Designing a minibinder against YvoA

The target is the HTH-type transcriptional repressor YvoA from Bacillota: MSLDYTNSIPLHVQLKKILEQQIYNGYYTEKLPSERELMDEYYVSRSTVRQSIEQLVRERVLERKPGKGTFVAIRTINDWLGSLHSTSENIEKMGMAPGAKLVASQEIEVFGRLKDVTGLDKAHHFKRVRYADDIPMGIERHYYPVGLGKKLSQYNLDQEAFYELLEKELKVKTFQAEQEIKAGAATRNDAKLLHILEGASIIIAERKITDIHGDFVEFERAHYRADMYSFKITLSRNSK

The starting binder has 66 residues: MEELKRQGKRVLDQIGQDAPEDPVLVKLARRLEEALERNDEKEARKLIEESVKYLKKFYGIKVKLN

Co-folded model of the target and the binder:
């Protein structure tokens, strides 16, 4: 992406978008170039550079450190593969404040692939929007057997982690999760809830949890903003 | 009829995935499932068409039938 000096969009808006994209793509990871370096690189005034940076600081993408420069403030939320973690735990590990808002709680009929995956004819469905530092970053759909879901619905699901409620309060011993991660595009409803453009990149994570007897406990389908969420795993290569 | 069952499954998958809370789509899904089970080709084609149109109009979703 480059500046267009002839179009009607102000240069500081264009520069903001260029810098933001470079930050989220990992081109800048720590310190941003100085204002003078950016002026020279993009052939723009100091006021243009300053306005772009000020907006990114207001949006918490950048952070000014007086006397030291401007630094990348954005962190992707890392979901480390290999064990079960709550979304709140992942957000907290990044030093952000987790939040959730329950937007649906109801019994549903189960159709199609969801029936194949869960083995259920009816499920209790929960839909939550997940927040990091008050920024909507994910939509989570949860599906439980009706009895279990009814018990879960009695808790404050804006504040509670489902995994912890299952283990501590409901004494459900979760054993194994199968997880599939794939790319997707935000639907109109995703875009509205996540404050992103329709068609923007999302990470789709599907997780099926079974208990120690192999019985179905939960299916989750999560849509995460691709610019805010990453799945990570550490792999080792054995010597020879 | 096998192709129609495949297309119907894609529609049912989409509804369950993106609109499990929508009472209009849930009603369409129930009727579609019943029509496919009894091999009612005419009704199944109609319900697939209605569901695809509704998903596009209200959700912006283009169901991939092929």
């Amino acid at each position: 992406m480059s500046l267009d000096y002839t179009n009607s969009i102000p240069l500081h808006v264009q520069l903001k978008k260029i810098l933001e994209q470079q930050i989220y793509n990992g081109y800048y990871t720590e310190k941003l170039p100085s204002e003078r370096e950016l002026m020279d690189e993009y052939y723009v005034s100091r006021s243009t550079v300053r306005q772009s940076i000020e907006q990114l600081v207001r949006e918490r993408v950048l952070e000014r450190k007086p006397g030291k420069g401007t630094f990348v403030a954005i962190r992707t939320i890392n979901d480390w593969l290999g064990s079960l973690h709550s979304t709140s735990e992942n957000i907290e590990k990044m030093g952000m404040a987790p939040g959730a808002k329950l937007v649906a709680s109801q019994e549903i009929e189960v159709f199609g692939r969801l029936k194949d995956v869960t083995g259920l004819d009816k499920a209790h469905h929960f839909k939550r929007v997940r927040y990091a530092d008050d920024i909507p970053m994910g939509i989570e759909r949860h599906y439980y057997p009706v009895g279990l879901g009814k018990k879960l619905s009695q808790y404050n699901l804006d504040q509670e982690a489902f995994y912890e409620l299952l283990e501590k309060e409901l004494k459900v011993k979760t054993f194994q999760a199968e997880q599939e991660i794939k790319a997707g595009a935000a639907t109109r409803n995703d875009a509205k809830l996540l404050h992103i453009l329709e068609g923007a990149s999302i990470i789709i994570a599907e997780r099926k949890i079974t208990d120690i007897h192999g019985d179905f406990v939960e299916f989750e389908r999560a849509h995460y903003r691709a610019d805010m969420y990453s799945f990570k795993i550490t792999l080792s290569r054995n010597s020879k | 009829m096998e192709e129609l069952k495949r297309q119907g499954k894609r529609v049912l998958d989409q509804i369950g995935q993106d609109a499990p809370e929508d009472p209009v789509l849930v009603k369409l899904a129930r009727r579609l499932e019943e029509a496919l089970e009894r091999n009612d080709e005419k009704e199944a084609r109609k319900l697939i068409e209605e569901s695809v149109k509704y998903l596009k109009k209200f959700y912006g979703i283009k169901v991939k039938l092929n």

The site on YvoA combines basic side chains (R113, K127, R141, R188, R221), acidic ones (E109, D116, D190) and nonpolar or aromatic ones (I108, F111, L114, Y143). The binder meets it with three helices and adjoining loops. Every residue numbered above 100 here is the target's, and all others are the binder's. All structures and outcomes are model predictions, untested by experiment.

Step 1. Binder loop residue E21 forms salt bridges with target K127 and R141. What does E21K do?

Prediction: The variant is far less likely to bind, and the model cannot place it reliably. Lysine probably turns attraction to the two basic residues into repulsion.

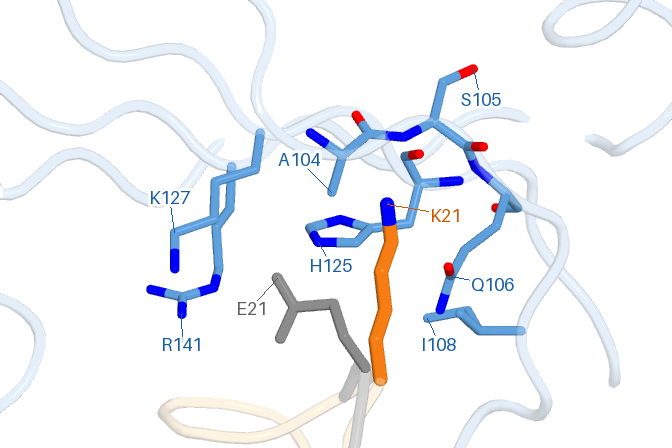
E21K overlaid on the earlier pose near K127 and R141, with the old side chain gray, the new one orange and target residues blue. The close-ups each come from a single predicted structure, whose polar contacts are dashed; some don't hold up in repeat predictions, and the text doesn't count them.

Step 2. What if E21P replaces the same salt-bridging glutamate with proline?

Prediction: Predicted binding is much weaker, with no dependable pose. Proline cannot form salt bridges and may also distort the loop.

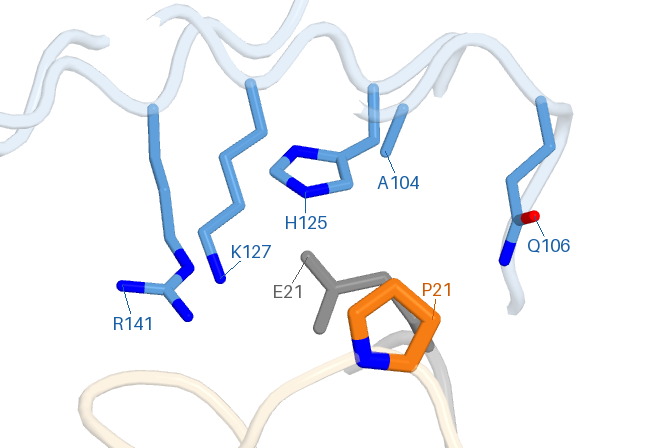
E21P overlaid on the earlier pose, near target H125, K127 and R141.

Step 3. In helix 1, the backbone of D18 hydrogen-bonds to R141. How does D18K fare?

Prediction: It is predicted to impair binding severely, and the binder's position becomes uncertain. A positive charge is probably unwelcome near R141 and R221.

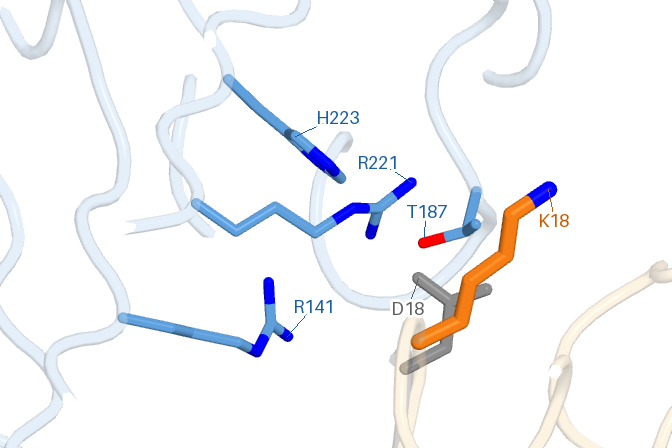
D18K with target R141, T187, R221 and H223.

Step 4. D13 in helix 1 hydrogen-bonds to the R113 backbone, E21 pairs with K127 and R141, and A29 in helix 2 rests against F111. What follows from D13A/E21R/A29L?

Prediction: Predicted affinity decreases sharply, and no reliable complex emerges. Charge reversal at position 21 is a plausible cause, though the three effects cannot be separated.

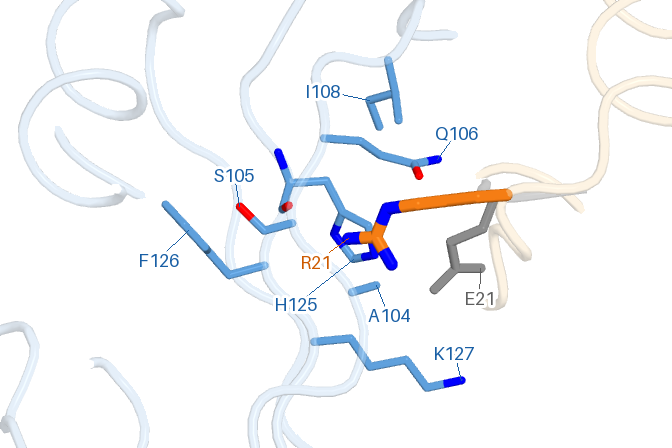
E21R overlaid on the earlier pose, near target Q106, H125 and K127.

Step 5. Q17 in helix 1 lies against R221 and hydrogen-bonds to it. What does Q17F do to the still unchanged starting design?

Prediction: It is predicted to improve binding, giving the best design so far. The ring contacts R113, L114, F219 and R221, while the backbones of F17 and G16 hydrogen-bond to R141 and Y143, respectively. Phenylalanine probably suits this patch of nonpolar side chains and arginine stems.

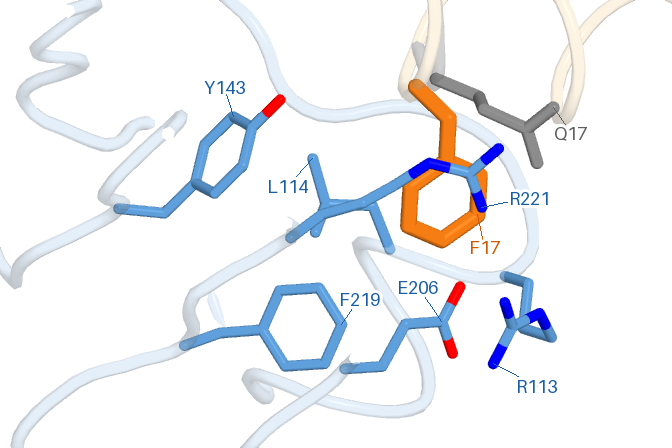
Q17F among target R113, L114, Y143, F219 and R221.

Step 6. V26 in helix 2 leans on F111. With F17 in place, what does V26P do?

Prediction: Predicted binding is about the same, so valine stays. Proline only grazes E109 and F111, suggesting that the valine contact contributes little.

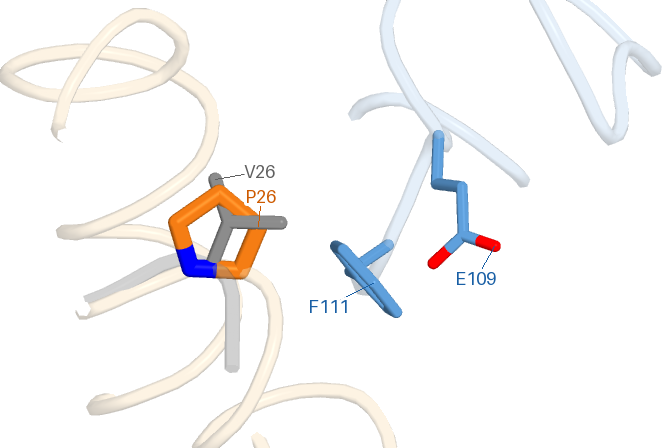
V26P beside target E109 and F111.

Step 7. F58 in helix 3 brushes R188 and N189. What is the effect of F58H?

Prediction: Predicted affinity hardly moves, and the substitution is set aside. Histidine makes the same faint contacts, consistent with a peripheral position.

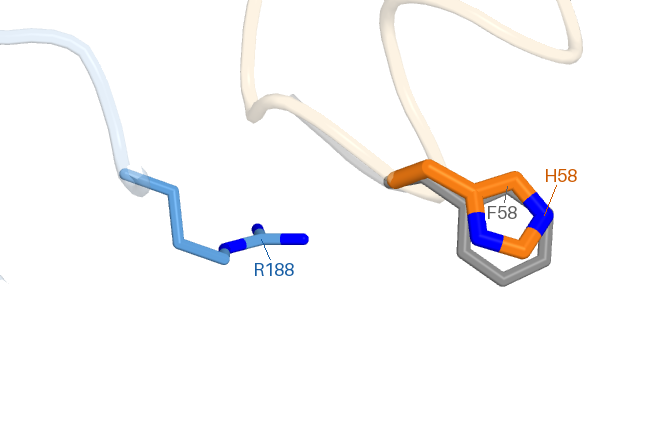
F58H beside target R188.

Step 8. D18 bonds to R141 through its backbone, F58 skims R188 and N189, and neighboring Y59 touches N189 and shares a backbone hydrogen bond with R188. How does D18Y/F58H/Y59F compare?

Prediction: It is predicted to bind about equally well and is not kept. Y18 contacts R141, T187 and H223 and hydrogen-bonds to R221. However, P20 and E21 lose their hold on R141, and position 59 loses its backbone bond, so gains and losses may cancel.

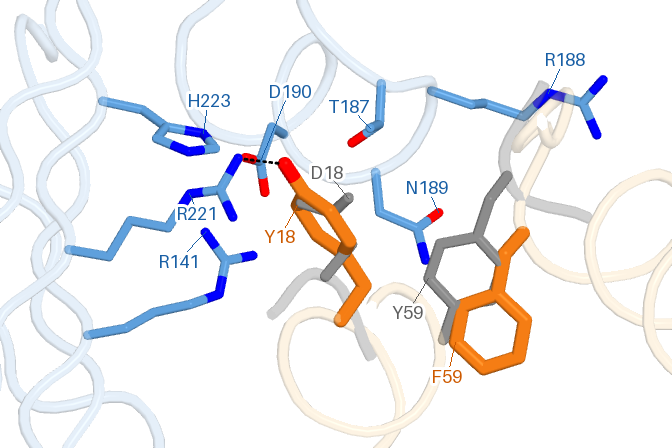
D18Y and Y59F with target R141, T187, R188, R221 and H223.

Step 9. What about D18Y/V26P/Y59F, which changes residues touching R141, F111 and R188, respectively?

Prediction: Predicted binding is stronger, and all three substitutions join F17 in the best design so far. Y18 lies against R141 and T187, P26 meets F111, and F59 retains the backbone bond with R188. A19 takes up contact with F111 as L12 loses it, the P20 backbone bonds to Q106, and the Y143 bond passes from G16 to F17. Since V26P alone is neutral, the benefit seems to depend on the combination, perhaps through a small shift in seating.

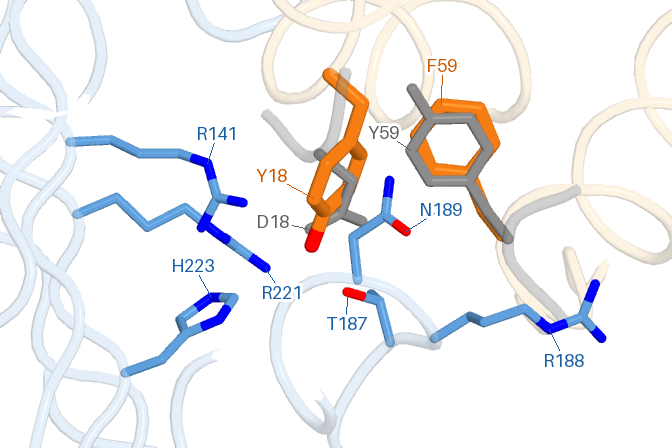
D18Y and Y59F with target R141, T187, R188 and N189.

Step 10. E21 still bridges K127 and R141, close to the acidic D190. What happens with E21D?

Prediction: The variant is predicted to bind far worse. D21 makes neither salt bridge and only brushes Q106, while Y18 loses contact with R141. Aspartate keeps the charge but is one carbon shorter, so reach appears to matter.

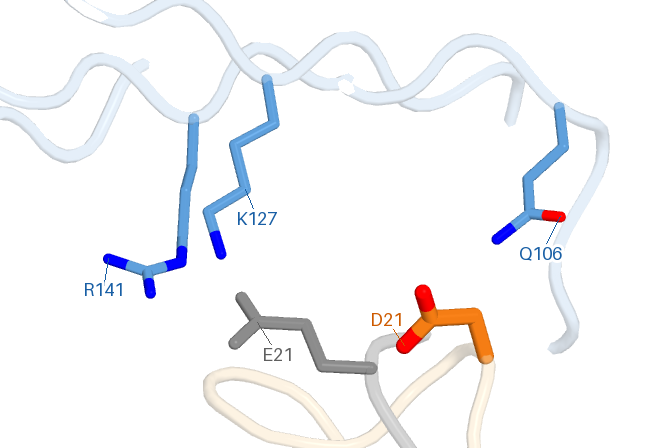
E21D with target Q106, K127 and R141.

Step 11. L12 and G16 in helix 1 lightly touch the region around F111, and the backbone of K57 in helix 3 bonds to R188. What does L12Q/G16A/K57D do?

Prediction: By the model, binding is much less likely, with no trustworthy placement. Alanine might crowd the interface, or glutamine might weaken nonpolar packing, but there are no contacts to identify the cause.

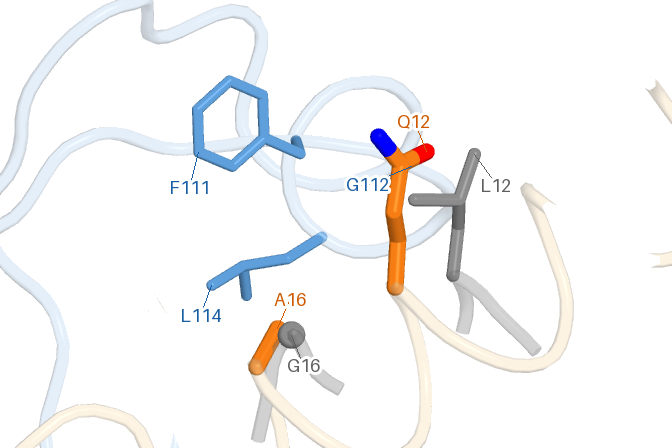
G16A and L12Q near target F111, G112 and L114.

Step 12. F17 now sits against F219 and R221, its backbone bonded to Y143. What if F17Q restores the original residue?

Prediction: Predicted affinity decreases greatly. Glutamine keeps only the R221 contact, and the Y18 contact with R141 and the A19 contact with F111 disappear. Despite some new contacts elsewhere, the ring seems important for seating helix 1.

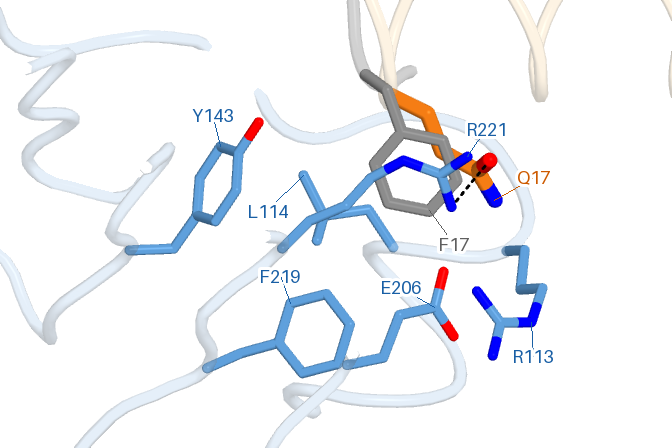
F17Q among target L114, Y143, F219 and R221.

Step 13. Y18 contacts R141 and T187, E21 holds its salt bridges, and F58 grazes R188. How does Y18I/E21Y/F58L fare?

Prediction: Predicted binding is far weaker. I18 makes no lasting contact, and L58 stays marginal. Y21 lies against H125 and K127 and hydrogen-bonds to H125, which probably cannot replace the charge pairing, although the other substitutions may share the blame.

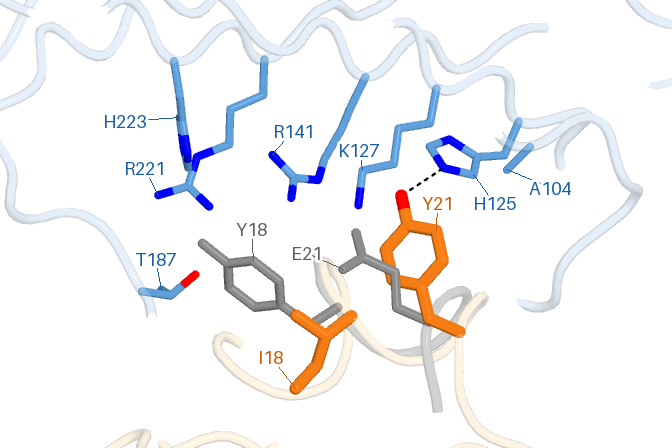
E21Y and Y18I with target H125, K127, R141 and T187.

Step 14. What does E21N, a neutral amide in place of the partner of K127 and R141, do?

Prediction: It is predicted to impair binding greatly. N21 hydrogen-bonds to Q106 instead, and the P20 backbone loses its bond there. Asparagine apparently lacks both the charge and the length that suit this position.

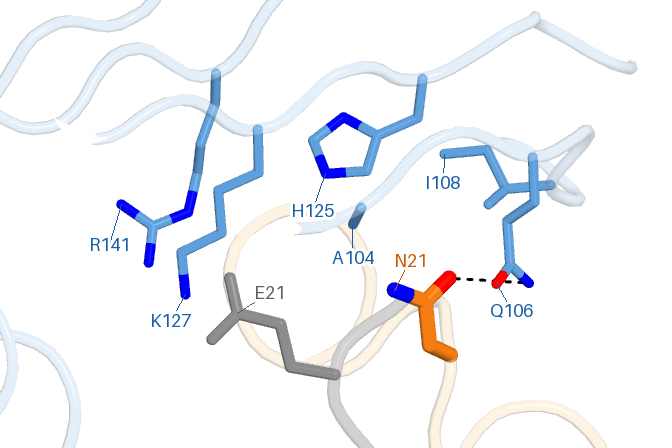
E21N with target Q106, H125, K127 and R141.

Step 15. G16 skims F111 and L114, E21 pairs with K127 and R141, and F59 bonds backbone to backbone with R188. What comes of G16R/E21R/F59N?

Prediction: The variant is predicted to bind much worse, and its placement is unresolved. Repulsion at position 21 would fit earlier steps, though crowding at 16 or the lost ring at 59 could contribute.

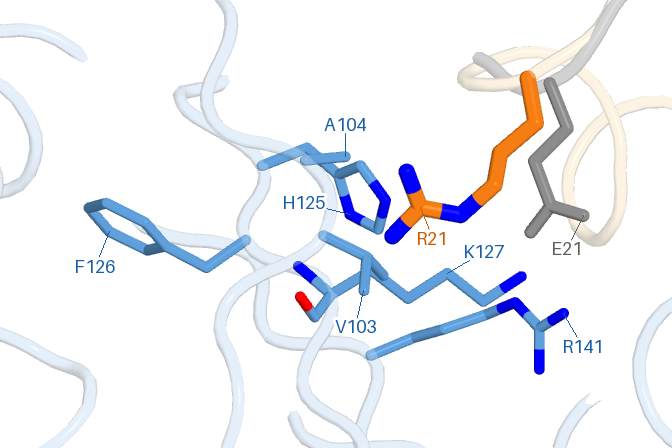
E21R overlaid on the earlier pose, near target H125, K127 and R141.

Step 16. I61, in the loop after helix 3, rests on T187. What does I61Y change?

Prediction: Predicted binding is weaker, so the step 9 design remains the best so far. Tyrosine has no persistent target contact, perhaps because its long, flat side chain fits poorly where branched isoleucine sits.

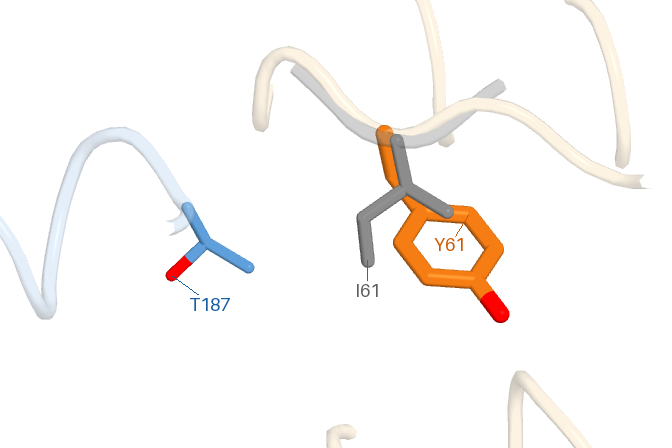
I61Y beside target T187.

Step 17. Loop residue P20 contacts I108 and H125 and bonds to Q106 through its backbone, while Q14 in helix 1 and A44 in helix 3 have no regular target partner. What does Q14V/P20A/A44M do?

Prediction: Predicted affinity increases, and all three substitutions are kept. A20 preserves proline's contacts, and V14 and M44 stay off the interface. F17 settles against R141 and Y143 but loses its F219 contact and Y143 hydrogen bond, and Y18 leaves R141. These exchanges do not clearly explain the gain, and no single substitution can be credited.

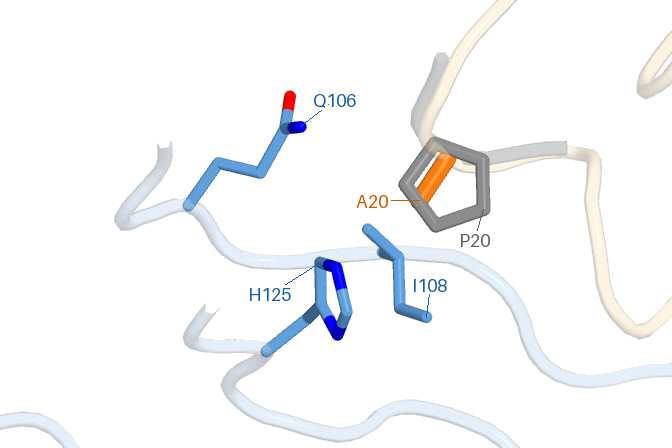
P20A with target Q106, I108 and H125.

The best design overall carries Q14V/Q17F/D18Y/P20A/V26P/A44M/Y59F and is predicted to bind far better than the start, with a confidently modelled interface: MEELKRQGKRVLDVIGFYAAEDPVLPKLARRLEEALERNDEKEMRKLIEESVKYLKKFFGIKVKLN

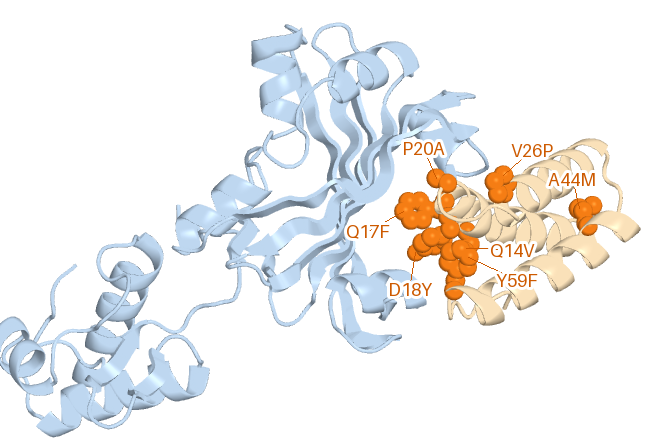
The final complex, with the target pale blue, the binder pale orange and side chains that differ from the start as orange spheres.

What does YvoA want from a binder? The predictions chiefly favor a glutamate at binder position 21, long enough to pair with target K127 and R141, and a phenylalanine at 17, lying among L114, R141, Y143 and R221. Isoleucine is preferred to tyrosine at 61, against T187. Around these, the modelled interface places small nonpolar A19 and A29 against F111 and pairs K9, R30 and E33 with target D116, E109 and K115. Backbone hydrogen bonds tie position 20 to Q106 and positions 57 and 59 to R188. Y18 and the other retained substitutions besides F17 are supported only in combination.

The predictions disfavor shortening, neutralizing or reversing the charge of E21, returning F17 to glutamine, and placing lysine at position 18 beside the target's arginines.